The target is the small subunit of acetolactate synthase from Paraburkholderia, represented by this sequence: MPENDRFRHQLQVTFTSDNEDAYASLERVTGCARRTGVELMSLRITRRGFHCHAWLRVGSDSRAAIDLLSNRLSAVIGLDDLLCCSDDVRVDSVD

The starting design is a helical minibinder of 83 residues: HLSPEEREQRQRAIKKAKEMIRRLQADRESLKAELARTQAEFAASSSGSSRESLREEIRRLKHNIRYDEIYIEALEELLKNLQ

A model of the two together, with the target as the first chain:
Amino acid sequence: MPENDRFRHQLQVTFTSDNEDAYASLERVTGCARRTGVELMSLRITRRGFHCHAWLRVGSDSRAAIDLLSNRLSAVIGLDDLLCCSDDVRVDSVD
Amino acid sequence: HLSPEEREQRQRAIKKAKEMIRRLQADRESLKAELARTQAEFAASSSGSSRESLREEIRRLKHNIRYDEIYIEALEELLKNLQ
Repeated sequence: MPENDRFRHQLQVTFTSDNEDAYASLERVTGCARRTGVELMSLRITRRGFHCHAWLRVGSDSRAAIDLLSNRLSAVIGLDDLLCCSDDVRVDSVD
Repeated sequence: HLSPEEREQRQRAIKKAKEMIRRLQADRESLKAELARTQAEFAASSSGSSRESLREEIRRLKHNIRYDEIYIEALEELLKNLQ
């Protein structure tokens, strides 16, 4: 297990997109995350009927980067049901 | 059973996912080549500020390679469910 994969600040992003636009929407979202400088931790894409659902988690040691990404994503066109949930990874106080 | 329209969308999704995987794989290979060159430059460098700059670039390249790997894995999983 890599010891440096735990980011103090993480963002879980979910959204739905029309299947015709799903790859463009996904590229806009992941490109935005890359340009913001957060690390992509996981990505999942599923298809349901005529829509794709995407789930991703990104991480950073900078809370400001997480907040900036969340704000930028709110302006992305073509994302239905966009939900961004911030997480702080709890450091086990026993350690 | 899928409708004719759903089957057509499924085929387009498969074709596009495969195209994206090919593009991501090519980008990953280009990044790996750049990483190897940057690591060699770091190993040859004796300047503290040069080494610090190169170390940051190495970190950035590794991050982008990991990005491509995660994205490819997600698309491969999607393809598995479409086919």

The site on the target combines a helix, bearing Glu20, Tyr23, Thr30 and Arg34, with strand residues from Glu39 to Arg47. The binder's first helix meets target Glu20, Tyr23, Arg47 and Phe50, while its second lies along both the target's helix and the strand. All structures and binding outcomes here come from computation, not experiment. Each mutant is compared with its parent, the best design up to that point.

The first mutant changes Ile70 to Leu in the binder's second helix, where the isoleucine rests against target Leu40, Met41 and Ser42. The mutation is predicted to hurt binding severely, and the mutant cannot be placed on the target with confidence. Since the two side chains are isomers, this part of the strand probably selects for shape as well as nonpolar character.

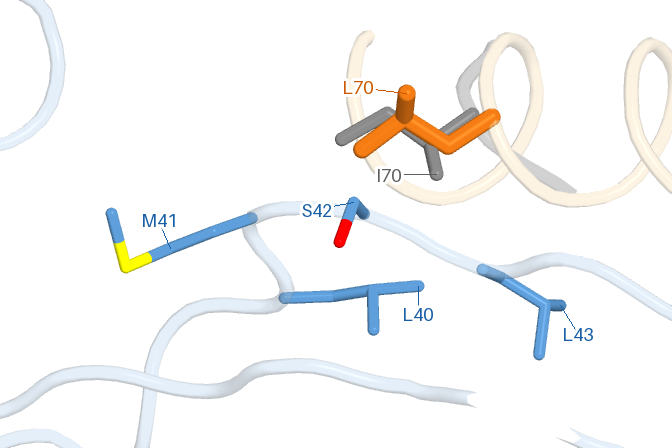
Ile70 to Leu beside target Leu40, Met41, Ser42 and Leu43, with the old side chain in gray, the new one in orange and target residues in blue. The close-ups each come from a single predicted structure, whose polar contacts are dashed; the discussion ignores those that don't recur across predictions.

Binder Arg60, also in the second helix, has no lasting contact with the target. What Arg60 to Gln does is reduce predicted binding. The glutamine makes no lasting contact either, so the contacts leave the loss unexplained.

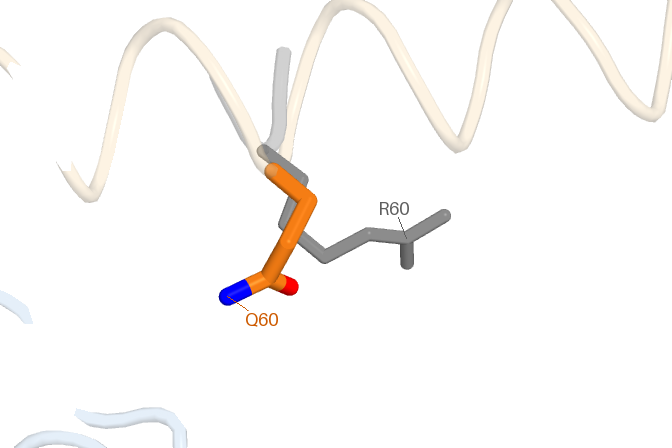
Arg60 to Gln, with no target residue near enough to be drawn.

His63 to Asp replaces a binder ring that lies against target Glu39. After this mutation, the computed affinity is much lower, and no reliable binding mode emerges. A likely cause is repulsion between the new carboxylate and that of the glutamate.

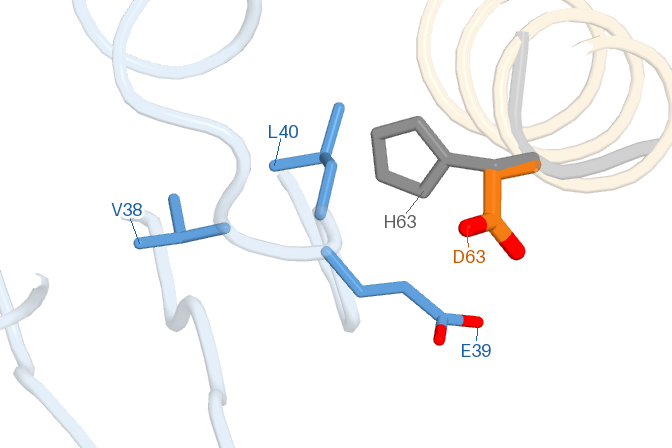
His63 to Asp, laid onto the parent's pose, near target Val38, Glu39 and Leu40.

One turn along, binder Arg66 forms a salt bridge with the same Glu39. With Arg66 changed to Tyr, the target is expected to be engaged far more weakly than by the parent. The arrangement of the complex becomes uncertain, plausibly because a neutral phenol cannot replace the charge pairing.

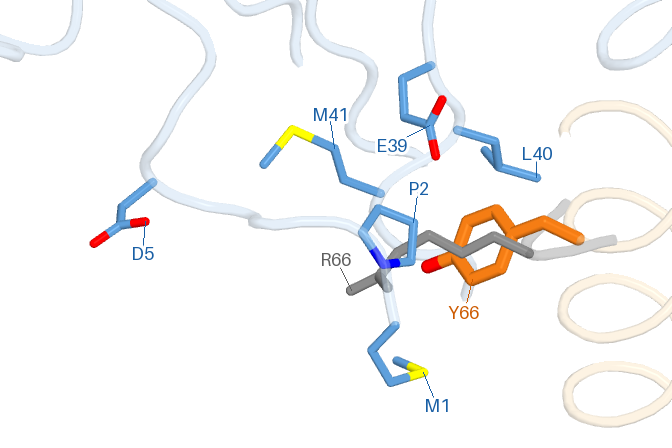
Arg66 to Tyr among target residues including Asp5, Glu39, Leu40 and Met41.

Asn64 to Asp alters a second-helix residue that only grazes target Arg34. The mutant is predicted to be less able to bind. The aspartate remains at the margin and forms no salt bridge. Elsewhere, binder Tyr67 and Tyr71 gain hydrogen bonds to the target's Arg34 backbone and Glu27, respectively, while binder Gln9 loses its bond to Glu20 and Tyr67 its packing against Thr30. These mixed changes offer no clear explanation.

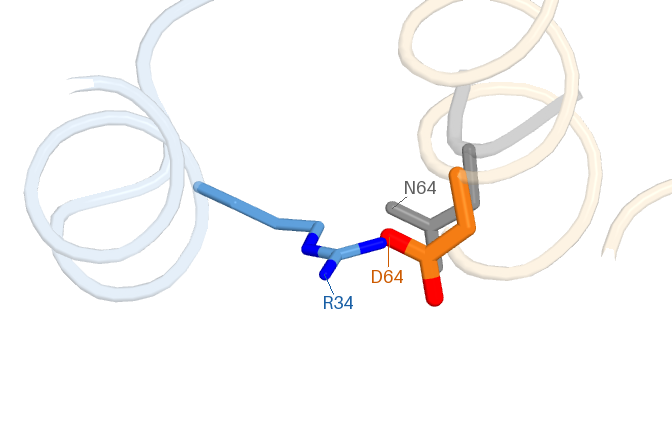
Asn64 to Asp beside target Arg34.

In the binder's first helix, Lys16 leans on target Tyr23. Lys16 to Glu reverses its charge and, by computation, helps binding. The glutamate still lies against the ring. Binder Tyr67 gains a hydrogen bond to the backbone of target Arg34, while binder Gln9 loses its bond to Glu20 and Ala17 its contact with Tyr23. With the local packing retained, the benefit may come from removing a positive charge from a helix rich in lysine and arginine. This mutant becomes the parent.

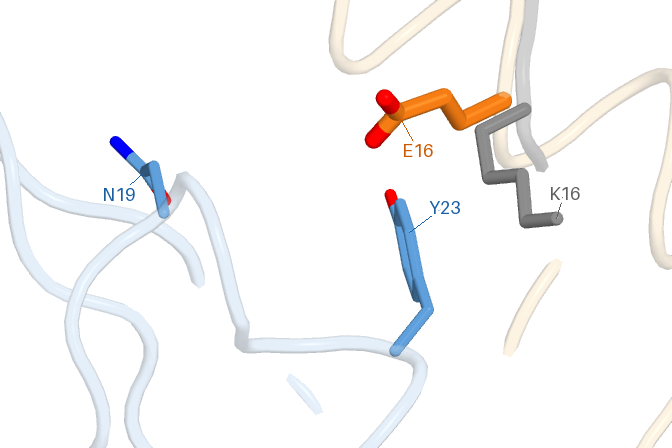
Lys16 to Glu near target Asn19 and Tyr23.

Binder Gln9 now hydrogen bonds through backbone with target Arg47 and touches Phe50. The effect of Gln9 to Arg is to reduce modelled binding. The arginine keeps the Phe50 contact and forms a salt bridge with target Glu20, but the bond to Arg47 is gone. An ion pair must pay for shedding water, and this one may not return enough to cover the loss.

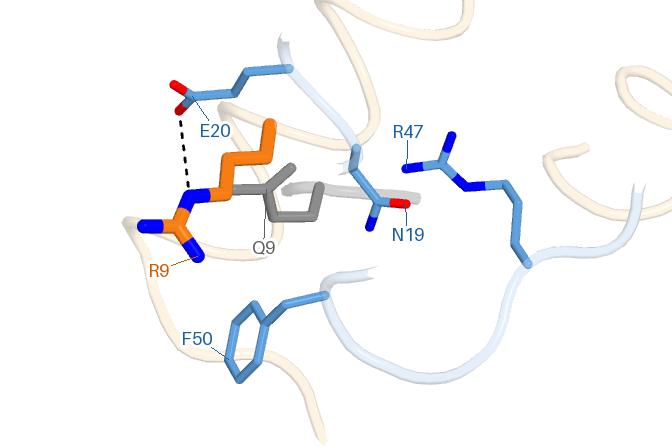
Gln9 to Arg with target Asn19, Glu20, Arg47 and Phe50.

Arg12 to Ser shortens a first-helix side chain that makes a salt bridge with target Glu20. Afterward, the predicted affinity is about the same. The serine has no persistent partner, and the bridge from binder Asp68 to target Arg34 also disappears, which suggests that neither pair contributes much. The parent keeps Arg12.

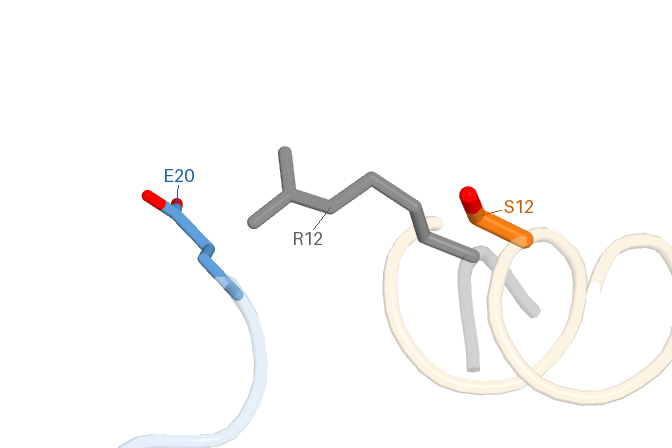
Arg12 to Ser near target Glu20.

In the second helix, Tyr67 fits against target Ala33, Arg34 and Leu40 and hydrogen bonds to the Arg34 backbone. With Tyr67 to Asp in place, the modelled binder engages the target far less well than the parent does. No dependable pose is found. Aspartate is probably too short and too polar to replace a ring that spans the gap between the target's helix and strand, even with an arginine nearby.

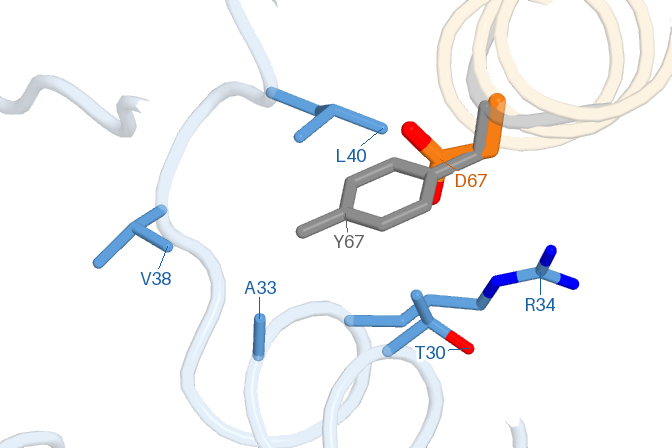
Tyr67 to Asp, laid onto the parent's pose, among target Thr30, Ala33, Arg34, Val38 and Leu40.

Arg10 to Leu changes a first-helix residue that just brushes target Arg47. The mutant is expected to be about as able to bind as its parent. The leucine settles against Arg47, and binder Ala17 regains contact with target Tyr23, but this packing seems to add little. The mutation is not carried forward.

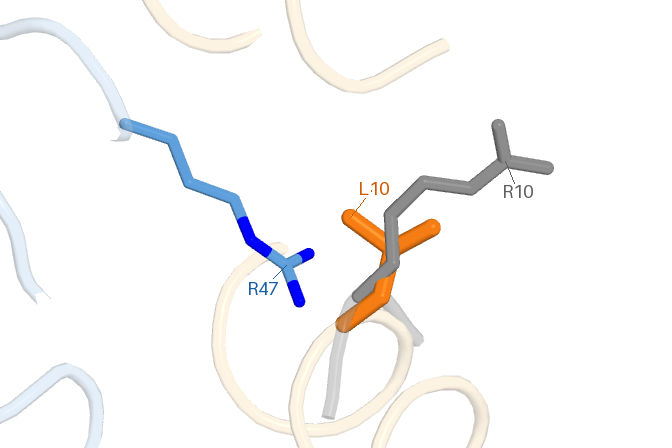
Arg10 to Leu beside target Arg47.

Near the end of the second helix, Asn81 has no regular partner on the target. Asn81 to Ile is computed to help binding greatly. The isoleucine nestles against target Ile45, Thr46, Arg47 and Cys52, and the binder shifts its position. Binder Gln9, Ala17 and Ile70 gain packing with target Glu20, Tyr23 and Leu43, respectively, while binder Ala13, His63 and Tyr67 give up hydrogen bonds. Burying a nonpolar side chain on the strands likely anchors this end of the helix and outweighs those losses. The new parent carries Glu16 and Ile81.

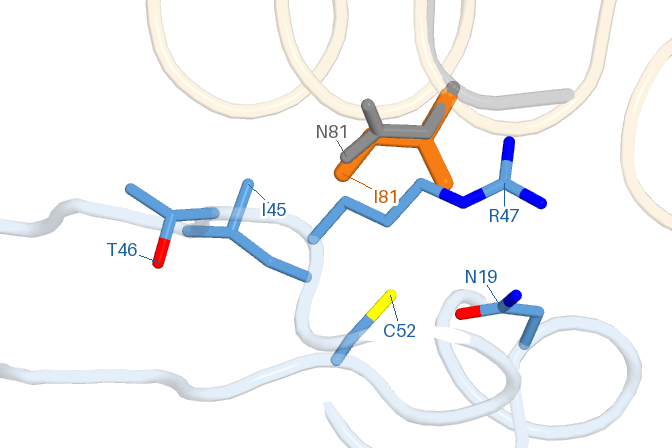
Asn81 to Ile, with the old binder laid onto the new pose, among target Asn19, Ile45, Thr46, Arg47 and Cys52.

Glu16 to Ile returns to the binder position that lies against target Tyr23. What it does is sharply reduce predicted binding. The isoleucine still touches the ring. Binder Gln9 and Leu82 lose their packing with target Glu20 and Asn19, while binder His63 gains a hydrogen bond to Glu39 and Tyr71 a contact with Leu26. The contacts hardly account for so large a loss, though branching close to the backbone may fit this helical position poorly.

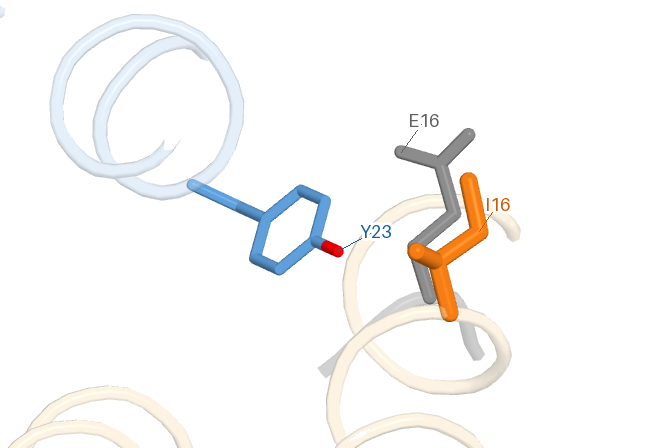
Glu16 to Ile beside target Tyr23.

Binder Ala13, in the first helix, makes only glancing contact with target Glu20 and Tyr23. After Ala13 to Gln, the expected affinity is essentially unchanged. The glutamine hydrogen bonds to the target backbone at Glu20, Ala22, Tyr23 and Ala24, and lies against Glu20, Asp21 and Tyr23. These bonds may merely replace ones made with water. The parent retains alanine.

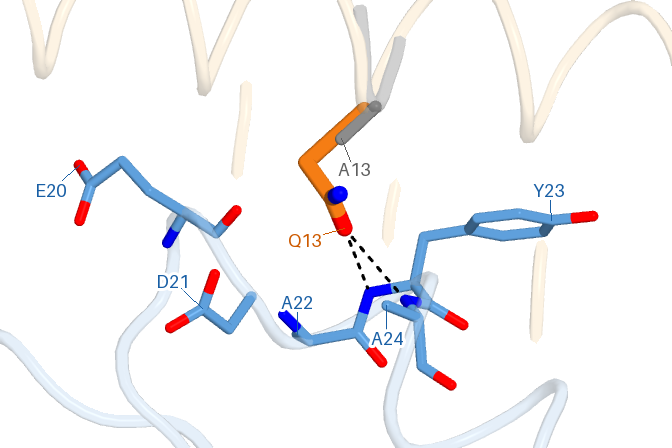
Ala13 to Gln beside target Glu20 through Ala24.

Glu16 to Leu puts another side chain at the binder's contact with target Tyr23. With it in place, the target is predicted to be engaged about as well as by the parent. Leucine maintains the contact, and binder His63 gains a hydrogen bond to target Glu39. A negative charge thus seems unnecessary here: what glutamate and leucine share is that they lack both lysine's positive charge and isoleucine's beta branch. Glu16 stays.

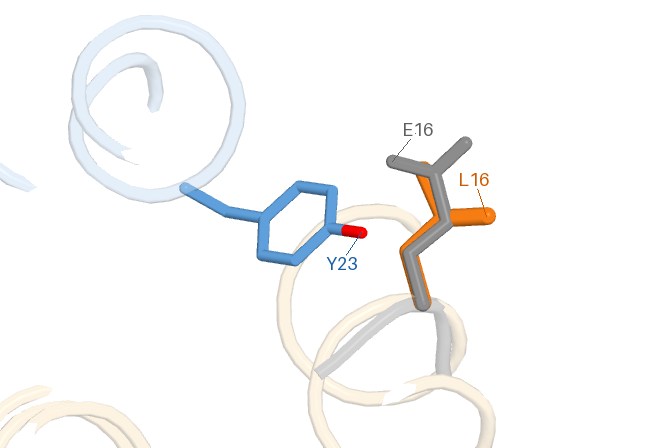
Glu16 to Leu beside target Tyr23.

Ala74 to Leu enlarges a second-helix residue that sits against target Leu43. The mutation is computed to leave the binder far less able to bind. The leucine reaches target Leu26, Leu43, Arg44 and Ile45, and binder His1 picks up target Phe50, but binder Ile70 loses Met41 and Leu78 loses Ile45. The added bulk probably props the helix away from the strand, at the expense of the turns on either side.

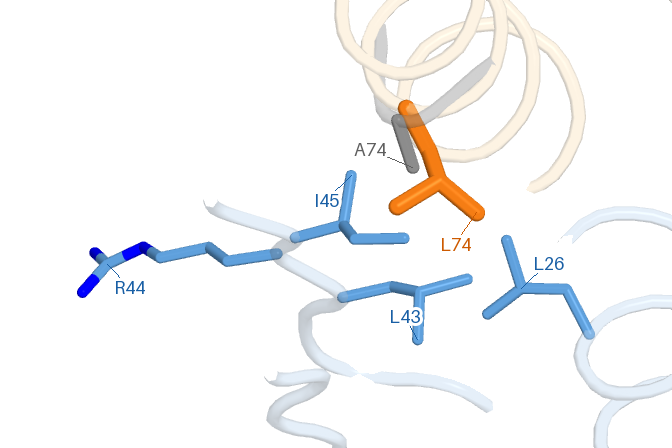
Ala74 to Leu among target Leu26, Leu43, Arg44 and Ile45.

Binder His63 touches target Phe7 and Glu39 in the current parent. His63 to Phe, as modelled, neither helps nor hurts binding appreciably. The phenyl ring keeps the contact with Glu39, though not with Phe7. Taken with the aspartate mutant, this suggests that the position accepts a neutral ring but not a small acid. Histidine is retained.

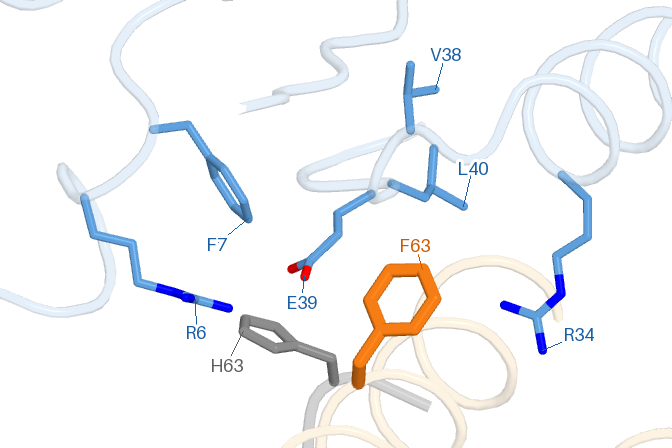
His63 to Phe among target residues including Phe7, Arg34, Glu39 and Leu40.

Glu6 to Pro falls near the start of the binder's first helix, where the glutamate scarcely reaches target Glu20. The mutation leaves predicted binding much as it was. The proline is equally peripheral, and is perhaps tolerated because the opening turn of a helix has less need of a backbone hydrogen bond donor. It is not carried forward.

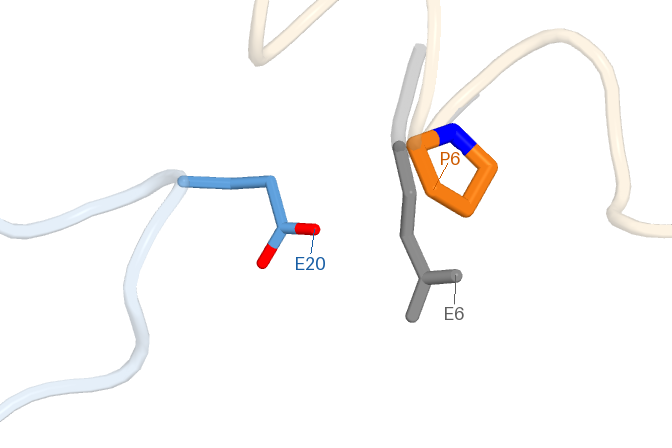
Glu6 to Pro near target Glu20.

The best design overall combines Lys16 to Glu with Asn81 to Ile, and is predicted to bind far better than the start, with a confidently modelled interface: HLSPEEREQRQRAIKEAKEMIRRLQADRESLKAELARTQAEFAASSSGSSRESLREEIRRLKHNIRYDEIYIEALEELLKILQ

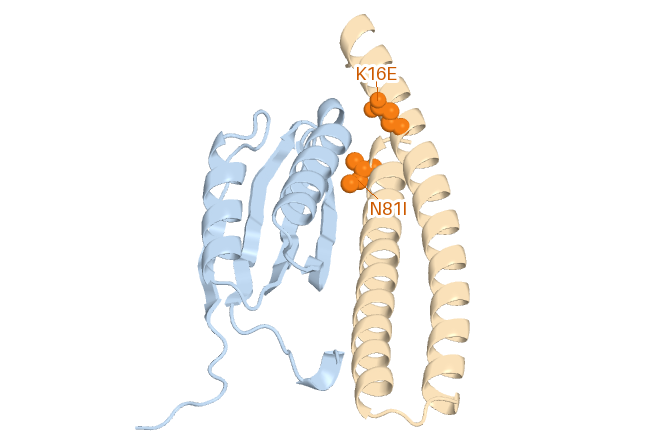
The final complex, with the target in pale blue, the binder in pale orange, and binder Glu16 and Ile81 as orange spheres.

For this target, the predictions favor a closely fitted, largely nonpolar face on the binder's second helix. That means a ring at Tyr67 against target Arg34 and Leu40, isoleucine at position 70 along Leu40 to Leu43, a small residue at 74 over Leu43, and a nonpolar anchor at 81 against Ile45 to Arg47 and Cys52. Binder Ala17, Met20, Leu75 and Leu78 gather around target Tyr23, and binder Tyr71 hydrogen bonds to Thr30, although no mutant tests these positions. Binder position 16, also on Tyr23, suits glutamate or leucine. Near target Glu39, the predictions favor histidine or phenylalanine at binder position 63 and arginine over tyrosine at 66, though that salt bridge is absent from the final model.

The binder substitutions most strongly disfavored are aspartate at 63 or 67, tyrosine at 66, leucine at 70 or 74, and isoleucine at 16. Arginine at 9, glutamine at 60 and aspartate at 64 carry smaller costs. Extra salt bridges and hydrogen bonds around target Glu20 bring no predicted gain, whereas the largest gain comes from extending the nonpolar face onto the target's strands.